Scientist: The target is bacterial 6-carboxy-5,6,7,8-tetrahydropterin synthase: MKQYISRRVEIDLGHRVMDERFKCYSIHGHRASVHMTFEFSNQSEIGYCIDFKEIKRVGAQWIDDKFDHGFAANPKDKFVIEACQKTNSKYYLMSLNGKDNYCNPTAENISREIFLALEILFEDYPGLKIHRLRFYETPNCWIDTEVSSILPAERENFLSVRGEEVRQYAKEKGRLEYDIRKVK

The starting minibinder is: GGEFAEAAEELYEEAAAQIDEAMEEALEEIDDDEDREELDELYDAARRQLDLVHDYFLNDDDPDPWLLRQFMKFVVASFVHDIRRVRRRRRRR

Backbone model:
Amino acid sequence: MKQYISRRVEIDLGHRVMDERFKCYSIHGHRASVHMTFEFSNQSEIGYCIDFKEIKRVGAQWIDDKFDHGFAANPKDKFVIEACQKTNSKYYLMSLNGKDNYCNPTAENISREIFLALEILFEDYPGLKIHRLRFYETPNCWIDTEVSSILPAERENFLSVRGEEVRQYAKEKGRLEYDIRKVK
Amino acid sequence: GGEFAEAAEELYEEAAAQIDEAMEEALEEIDDDEDREELDELYDAARRQLDLVHDYFLNDDDPDPWLLRQFMKFVVASFVHDIRRVRRRRRRR
């Protein structure tokens, strides 16, 4: 039987979208809510999902570290990147220079970016798998990402650009020790 | 030109006041010398970053006031987040 567990992360994010057809930019700053839903199968001896705290410690923390109080930027957006570098401000370069405009930090693309990162962050957690990422642009408007939302080329590109970085992050966090021999 | 510089100064002063107030509140709660030294380092970094943001936008050829406000907002929010981490650590001692 499959069960699902969810955790919410609130971030304050600026993102700037480039439209190269018209050489114009739009920039948005807002508080976004990110809901991570994981499929899990492992429970402690007394019935708790054994990885529940790891979702916060590793997954939520990665989202906070990379996005909260910072700018998501298209790698081609030289202005925002320079501004952040010169001001020592936090920014996240979108990992895809894929087909069309996947590099733009739209809600759709950020949701896929986070989903892919979570897959890697938890790849060594048996019985735990990211099932859905829900990114709220507003309380009434959200984007859902699932495994079918991601093209193989997007996955391959994300892995080549950021896979090592995300794996290193997970390695530095380590895995919280539970007695998994008593999993029910 | 001058209109932007006036708006930028107003934003800078507001952000600086928020940083200073948050620092004063934290120092009222924290007596530990190592924690106070960490607070001082965080404060100095935040004020330096605020100065960098202010200077960068004043020297920009076509400055965007909305973007300046967002950068300064994030400087303040990051500082507040950092000092809250130090304050929460105290409760575990």

Colleague: Every structure and binding outcome here is predicted rather than measured.

Scientist: Do aspartate 60 to tryptophan and phenylalanine 74 to glutamine together improve the binder?

Colleague: No, the prediction is a large regression. Trp60, in a loop, gains packing against target Phe79 and Ala83. But in helix 3, Phe74 covers target Asp12, Leu13, Gly14, His69, Gly70 and Phe71, while Gln74 reaches only His69 and Phe71. Binder Lys73 also loses its salt bridge to Asp12. Losing the ring probably outweighs the gain, though the mutations aren't separated.

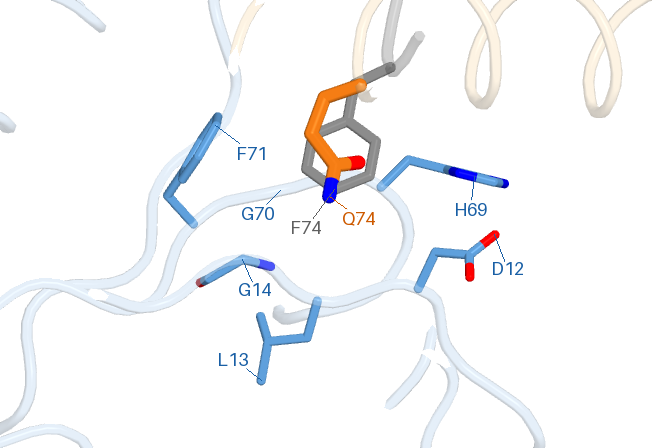
Phenylalanine 74 to glutamine, old side chain gray and new orange, with target residues including Asp12, His69 and Phe71 in blue. Each close-up shows one of several predicted models, with close polar atoms joined by dashes; some don't hold up in repeat predictions, and the text doesn't count them.

Scientist: How does valine 53 to tyrosine affect recognition of the target?

Colleague: Predicted recognition suffers badly. Val53, in helix 2, rests against target Thr87, and the tyrosine variant has no reliable bound position. A spot that suits a short, branched side chain may lack room for a ring.

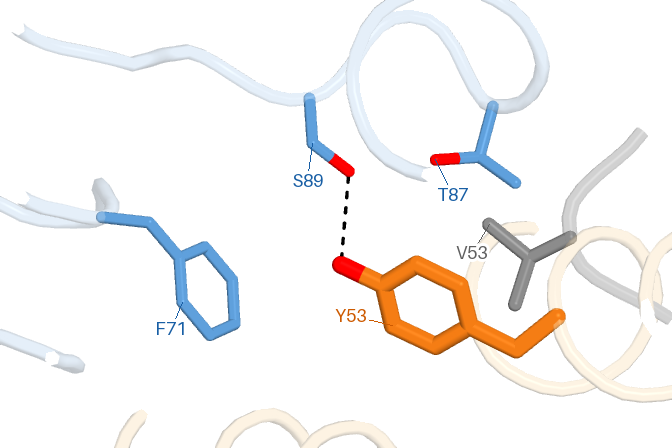
Valine 53 to tyrosine, with target Phe71, Thr87 and Ser89.

Scientist: Is glutamine 49 to isoleucine, with glutamine 70 to phenylalanine, harmful or helpful?

Colleague: Very harmful, as modelled. Gln49 in helix 2 hydrogen-bonds to target Ser89 and the backbone of Thr87 and Asn88, while Gln70 in helix 3 lies against target Phe71. The variant can't be placed with confidence. Isoleucine's side chain cannot make those bonds, but either mutation could be responsible.

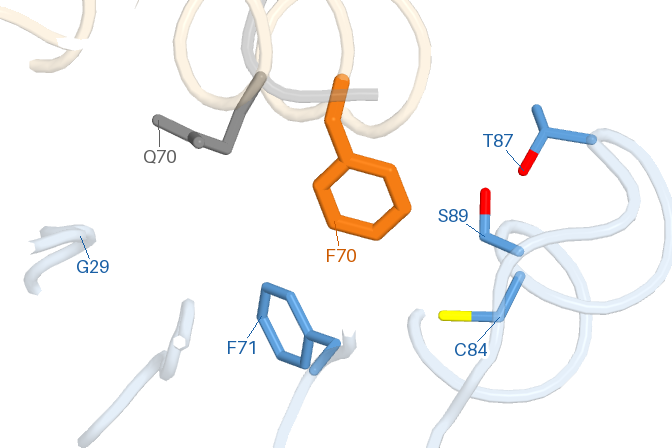
Glutamine 70 to phenylalanine, with target residues including Gly29 and Phe71.

Scientist: Would you expect serine 78 to glycine to improve, impair or maintain binding?

Colleague: It likely improves it, and this becomes the baseline. Either residue, in helix 3, only grazes target His69, but nearby binder His81 gains packing against His69 and a hydrogen bond to target Asp64. Removing the serine side chain may let the helix settle better.

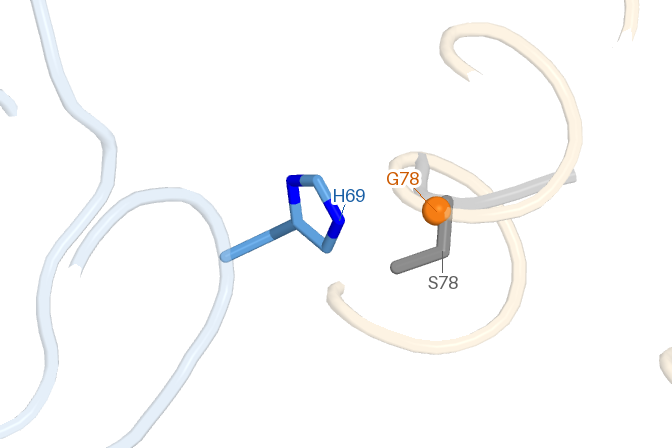
Serine 78 to glycine, beside target His69.

Scientist: Does arginine 85 to histidine do anything to binding at all?

Colleague: Not really, it's predicted to be neutral. Neither residue keeps a lasting contact with the target from this part of helix 3, so the baseline retains Arg85.

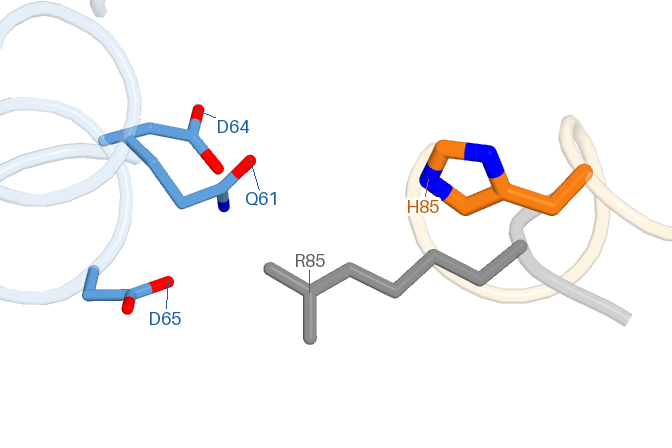
Arginine 85 to histidine, with target Gln61, Asp64 and Asp65.

Scientist: Is glutamine 70 to phenylalanine, paired with glycine 78 to glutamate, an improvement?

Colleague: No, a large computed regression, with no dependable arrangement of the complex. Glutamate adds bulk and charge where Gly78 skims target His69, and the new ring may crowd target Phe71. Both trials containing Phe70 fare badly, but neither isolates it.

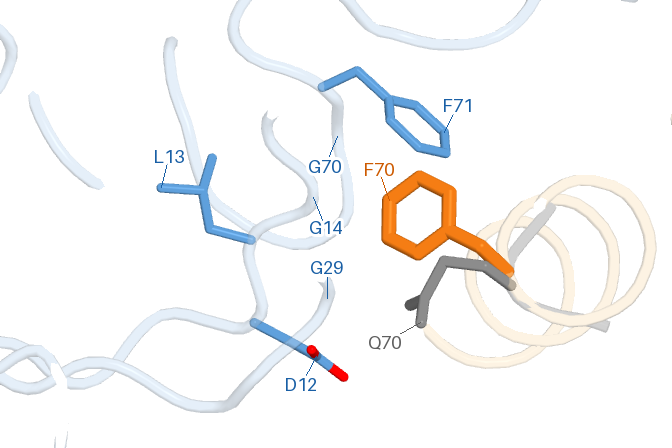
Glutamine 70 to phenylalanine, overlaid on the earlier pose, with target residues including Asp12, Gly29 and Phe71.

Scientist: Help me understand what phenylalanine 71 to glycine and lysine 73 to tyrosine do to recognition.

Colleague: It is predicted to suffer greatly. In helix 3, binder Phe71 nestles against target Phe71, Ala83, Cys84 and Ser89, whereas Lys73 now only brushes Asp12. The variant's placement is uncertain. Glycine removes a large hydrophobic group and can loosen the helix, making it my main suspect, though tyrosine may contribute.

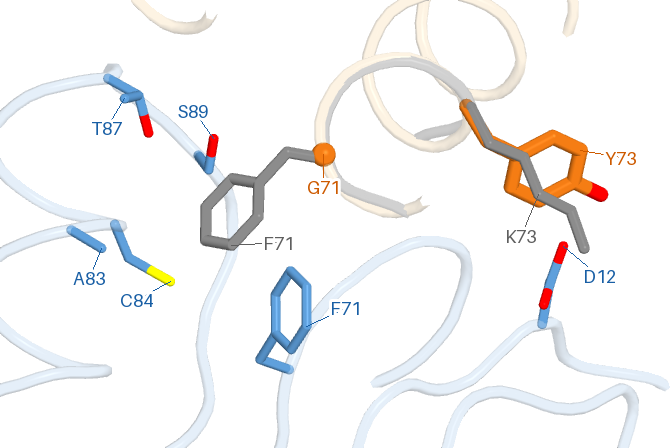
Phenylalanine 71 to glycine and lysine 73 to tyrosine, overlaid on the earlier pose, with target residues including Asp12, Phe71 and Ala83.

Scientist: Do leucine 52 to phenylalanine, phenylalanine 74 to tyrosine and alanine 77 to arginine help or harm the complex?

Colleague: They harm it severely in the prediction. In the baseline, Leu52 in helix 2 meets target Thr87, Phe74 covers the patch around Gly14 and Gly70, and Ala77 in helix 3 just reaches His69. All the replacements are larger and no convincing complex emerges, so crowding is plausible, though I can't say where.

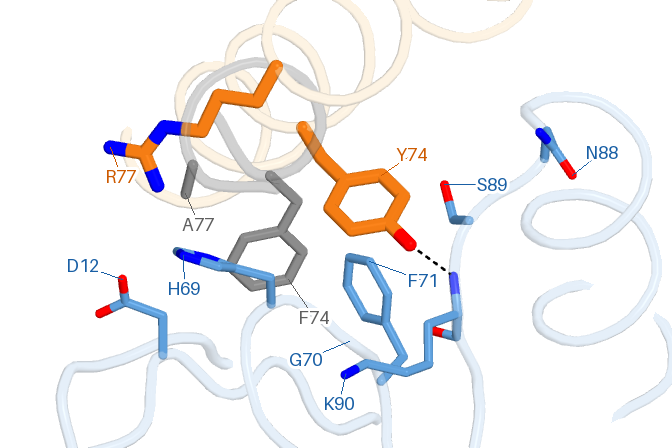
Phenylalanine 74 to tyrosine and alanine 77 to arginine, with target residues including Asp12, His69 and Phe71.

Scientist: What's your estimate for phenylalanine 71 to valine with phenylalanine 74 to alanine?

Colleague: They likely impair binding greatly. Both binder rings press on target Phe71 and spread over neighbouring patches, and without them the binder finds no clear seat. Valine and alanine are hydrophobic too, which suggests that size and shape matter at one or both positions.

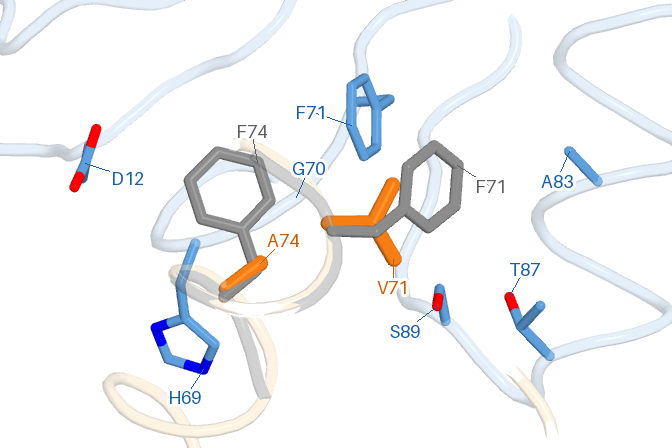
Phenylalanine 71 to valine and phenylalanine 74 to alanine, overlaid on the earlier pose, with target residues including His69, Phe71 and Ala83.

Scientist: Does phenylalanine 71 to tyrosine alone do anything?

Colleague: Yes, it sharply weakens predicted binding, leaving no trustworthy pose. The only addition is a hydroxyl, on the ring that sits against target Phe71, Ala83, Cys84 and Ser89. That largely nonpolar site probably lacks the space or a suitably placed hydrogen-bond partner for it.

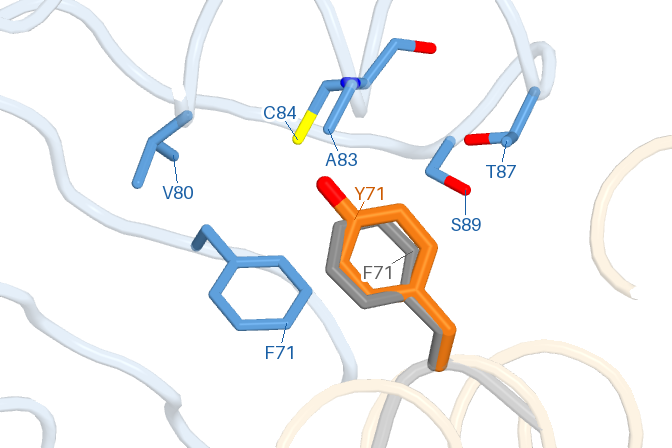
Phenylalanine 71 to tyrosine, overlaid on the earlier pose, with target residues including Phe71, Ala83 and Cys84.

Scientist: Does leucine 52 to alanine with glutamine 70 to arginine improve binding?

Colleague: No, a large regression is expected. Arg70 keeps contact with target Phe71, adds Gly29 and forms a salt bridge with Asp12. However, Ala52 scarcely reaches target Thr87, binder Tyr56 loses that residue too, and His81 lets go of target Asp64 and His69. The new charge pair apparently cannot repay those losses.

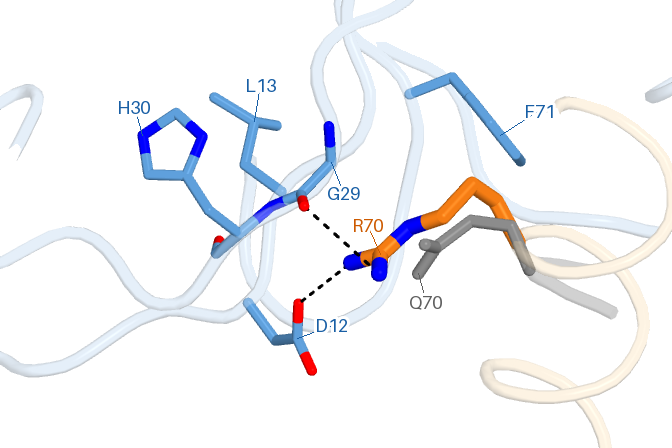
Glutamine 70 to arginine, with target residues including Asp12, Gly29 and Phe71.

Scientist: How does recognition respond to arginine 48 to glutamate plus glutamine 70 to leucine?

Colleague: It improves in the prediction, and both join the baseline. Position 48, in helix 2, has no persistent target contact either way. Leu70 keeps target Phe71 and adds Gly29. A medium-sized hydrophobic side chain plausibly suits that ring and glycine, though a charge effect from Glu48 can't be excluded.

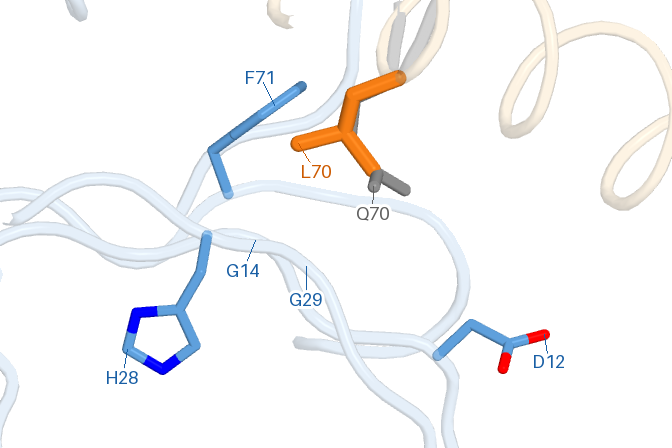
Glutamine 70 to leucine, with target residues including Gly29 and Phe71.

Scientist: Are aspartate 51 to glycine, lysine 73 to arginine and alanine 77 to glycine harmful or helpful together?

Colleague: Helpful, as computed, and all are carried forward. Position 51 in helix 2 stays out of contact. Arg73 brushes target Gly29, His30 and His69 where lysine has no stable partner, and Gly77 touches His69 more lightly than alanine. Further along, binder His81 shifts its packing from His69 to target Asp64, and Arg85 gains a salt bridge to Asp64. Helix 3 may be resettling, but no single mutation can take the credit.

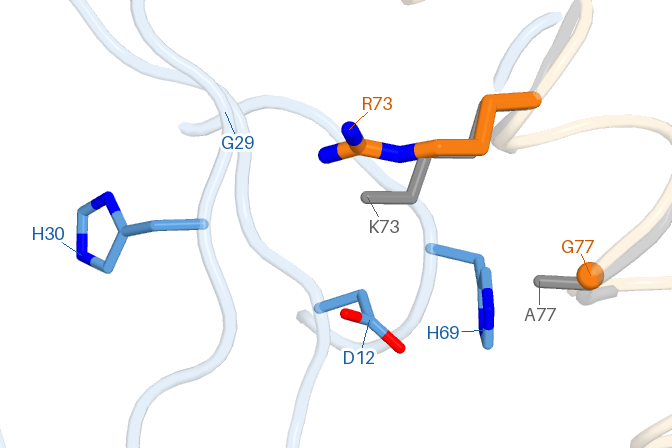
Lysine 73 to arginine and alanine 77 to glycine, with target Asp12, Gly29, His30 and His69.

Scientist: Would glutamine 49 to isoleucine with valine 53 to alanine improve, impair or maintain binding?

Colleague: They likely impair it severely, and the bound position becomes uncertain. Isoleucine cannot reproduce Gln49's hydrogen bonds to target Ser89 and the Asn88 backbone, and alanine offers Thr87 less surface than valine. Both could loosen helix 2's hold, but their effects aren't separated.

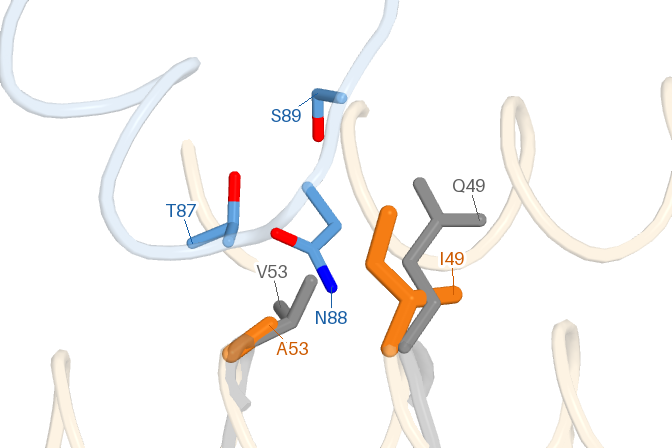
Glutamine 49 to isoleucine and valine 53 to alanine, overlaid on the earlier pose, with target Thr87, Asn88 and Ser89.

Scientist: Does leucine 70 to histidine make any difference?

Colleague: Yes, it weakens predicted binding. Histidine meets the same target Gly29 and Phe71, while binder His81 loses its packing against Asp64. The more polar, rigid ring may simply match this surface less well than leucine.

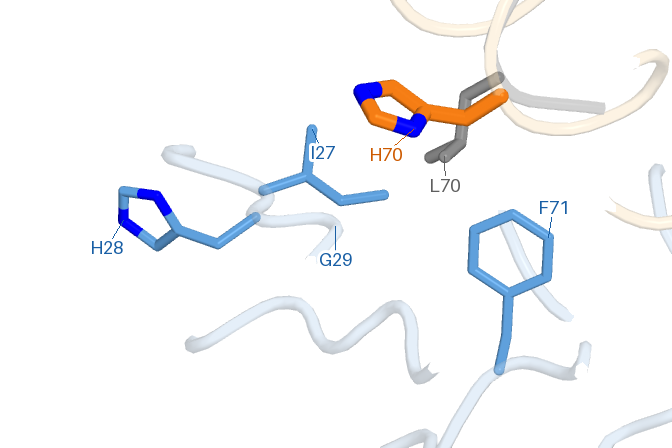
Leucine 70 to histidine, with target Ile27, His28, Gly29 and Phe71.

Scientist: Is glycine 1 to serine with tyrosine 56 to phenylalanine an improvement?

Colleague: No, modelled binding is neither better nor worse, so the baseline stands. Position 1, at the binder's tip, doesn't engage the target. In helix 2, Phe56 keeps tyrosine's contacts with target Ala83, Lys86 and Thr87 and adds Phe79, so the hydroxyl seems dispensable.

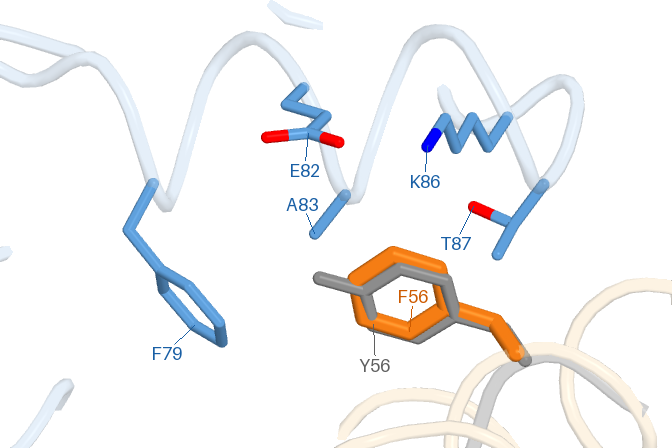
Tyrosine 56 to phenylalanine, with target residues including Phe79, Ala83, Lys86 and Thr87.

Scientist: What does tyrosine 56 to aspartate do to recognition?

Colleague: Predicted recognition suffers greatly. Asp56 still touches target Lys86 and Thr87, even forming a salt bridge with the lysine, but loses Ala83. Since phenylalanine is tolerated, the ring's broad nonpolar surface is probably what counts.

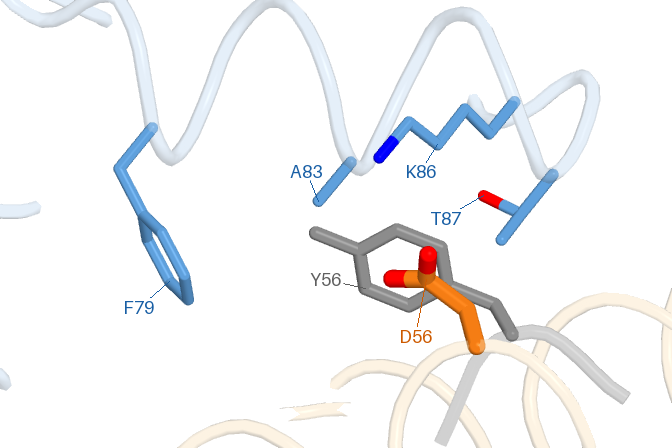
Tyrosine 56 to aspartate, with target Phe79, Ala83, Lys86 and Thr87.

Scientist: Is glycine 78 to alanine harmful or helpful?

Colleague: Neither, it's computed as roughly neutral, and Gly78 stays. The methyl group makes firmer contact with target His69, while binder Leu52 loses packing against Asn88, and His81 against Asp64. These changes may offset each other.

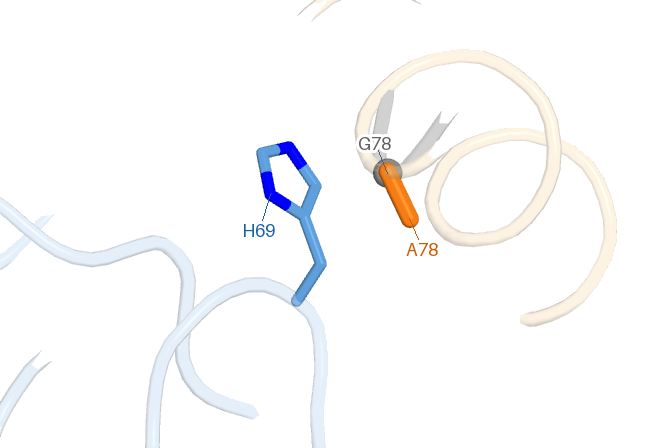
Glycine 78 to alanine, beside target His69.

Scientist: Which design comes out best overall?

Colleague: The one combining arginine 48 to glutamate, aspartate 51 to glycine, glutamine 70 to leucine, lysine 73 to arginine, alanine 77 to glycine and serine 78 to glycine. It is predicted to bind far better than the start, with a confidently modelled interface.

Its sequence is: GGEFAEAAEELYEEAAAQIDEAMEEALEEIDDDEDREELDELYDAAREQLGLVHDYFLNDDDPDPWLLRLFMRFVVGGFVHDIRRVRRRRRRR

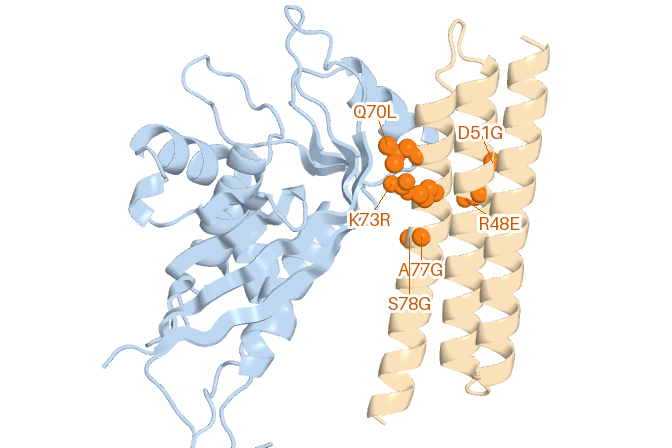
The whole final complex, with the target pale blue, the binder pale orange and side chains that differ from the start as orange spheres.

Scientist: So what does this target want from a binder?

Colleague: The predictions favor a hydrophobic core on helix 3 gathered around target Phe71. Binder Phe71 extends toward Ala83 and Ser89, Phe74 covers the patch around Gly14 and His69, and Leu70 reaches Gly29, with Leu67 alongside on target Ile27 and Phe79. Small residues suit binder positions 77 and 78 beside target His69. Beyond them, binder His81 hydrogen-bonds to target Asp64, and Arg85 pairs with Asp64 and Asp65.

On helix 2, they favor Gln49 for hydrogen bonds to the target's Asn88 and Ser89 loop, aliphatic Leu52 and Val53 against Thr87, and an aromatic ring at 56.

The clearest things to avoid in the binder are tyrosine at 53 or 71, aspartate at 56 and, less severely, histidine at 70. Combined mutations also caution against shrinking Phe71, Phe74 or Leu52, and against isoleucine at 49 or phenylalanine at 70. In these predictions, a new salt bridge is a poor trade for established hydrophobic packing.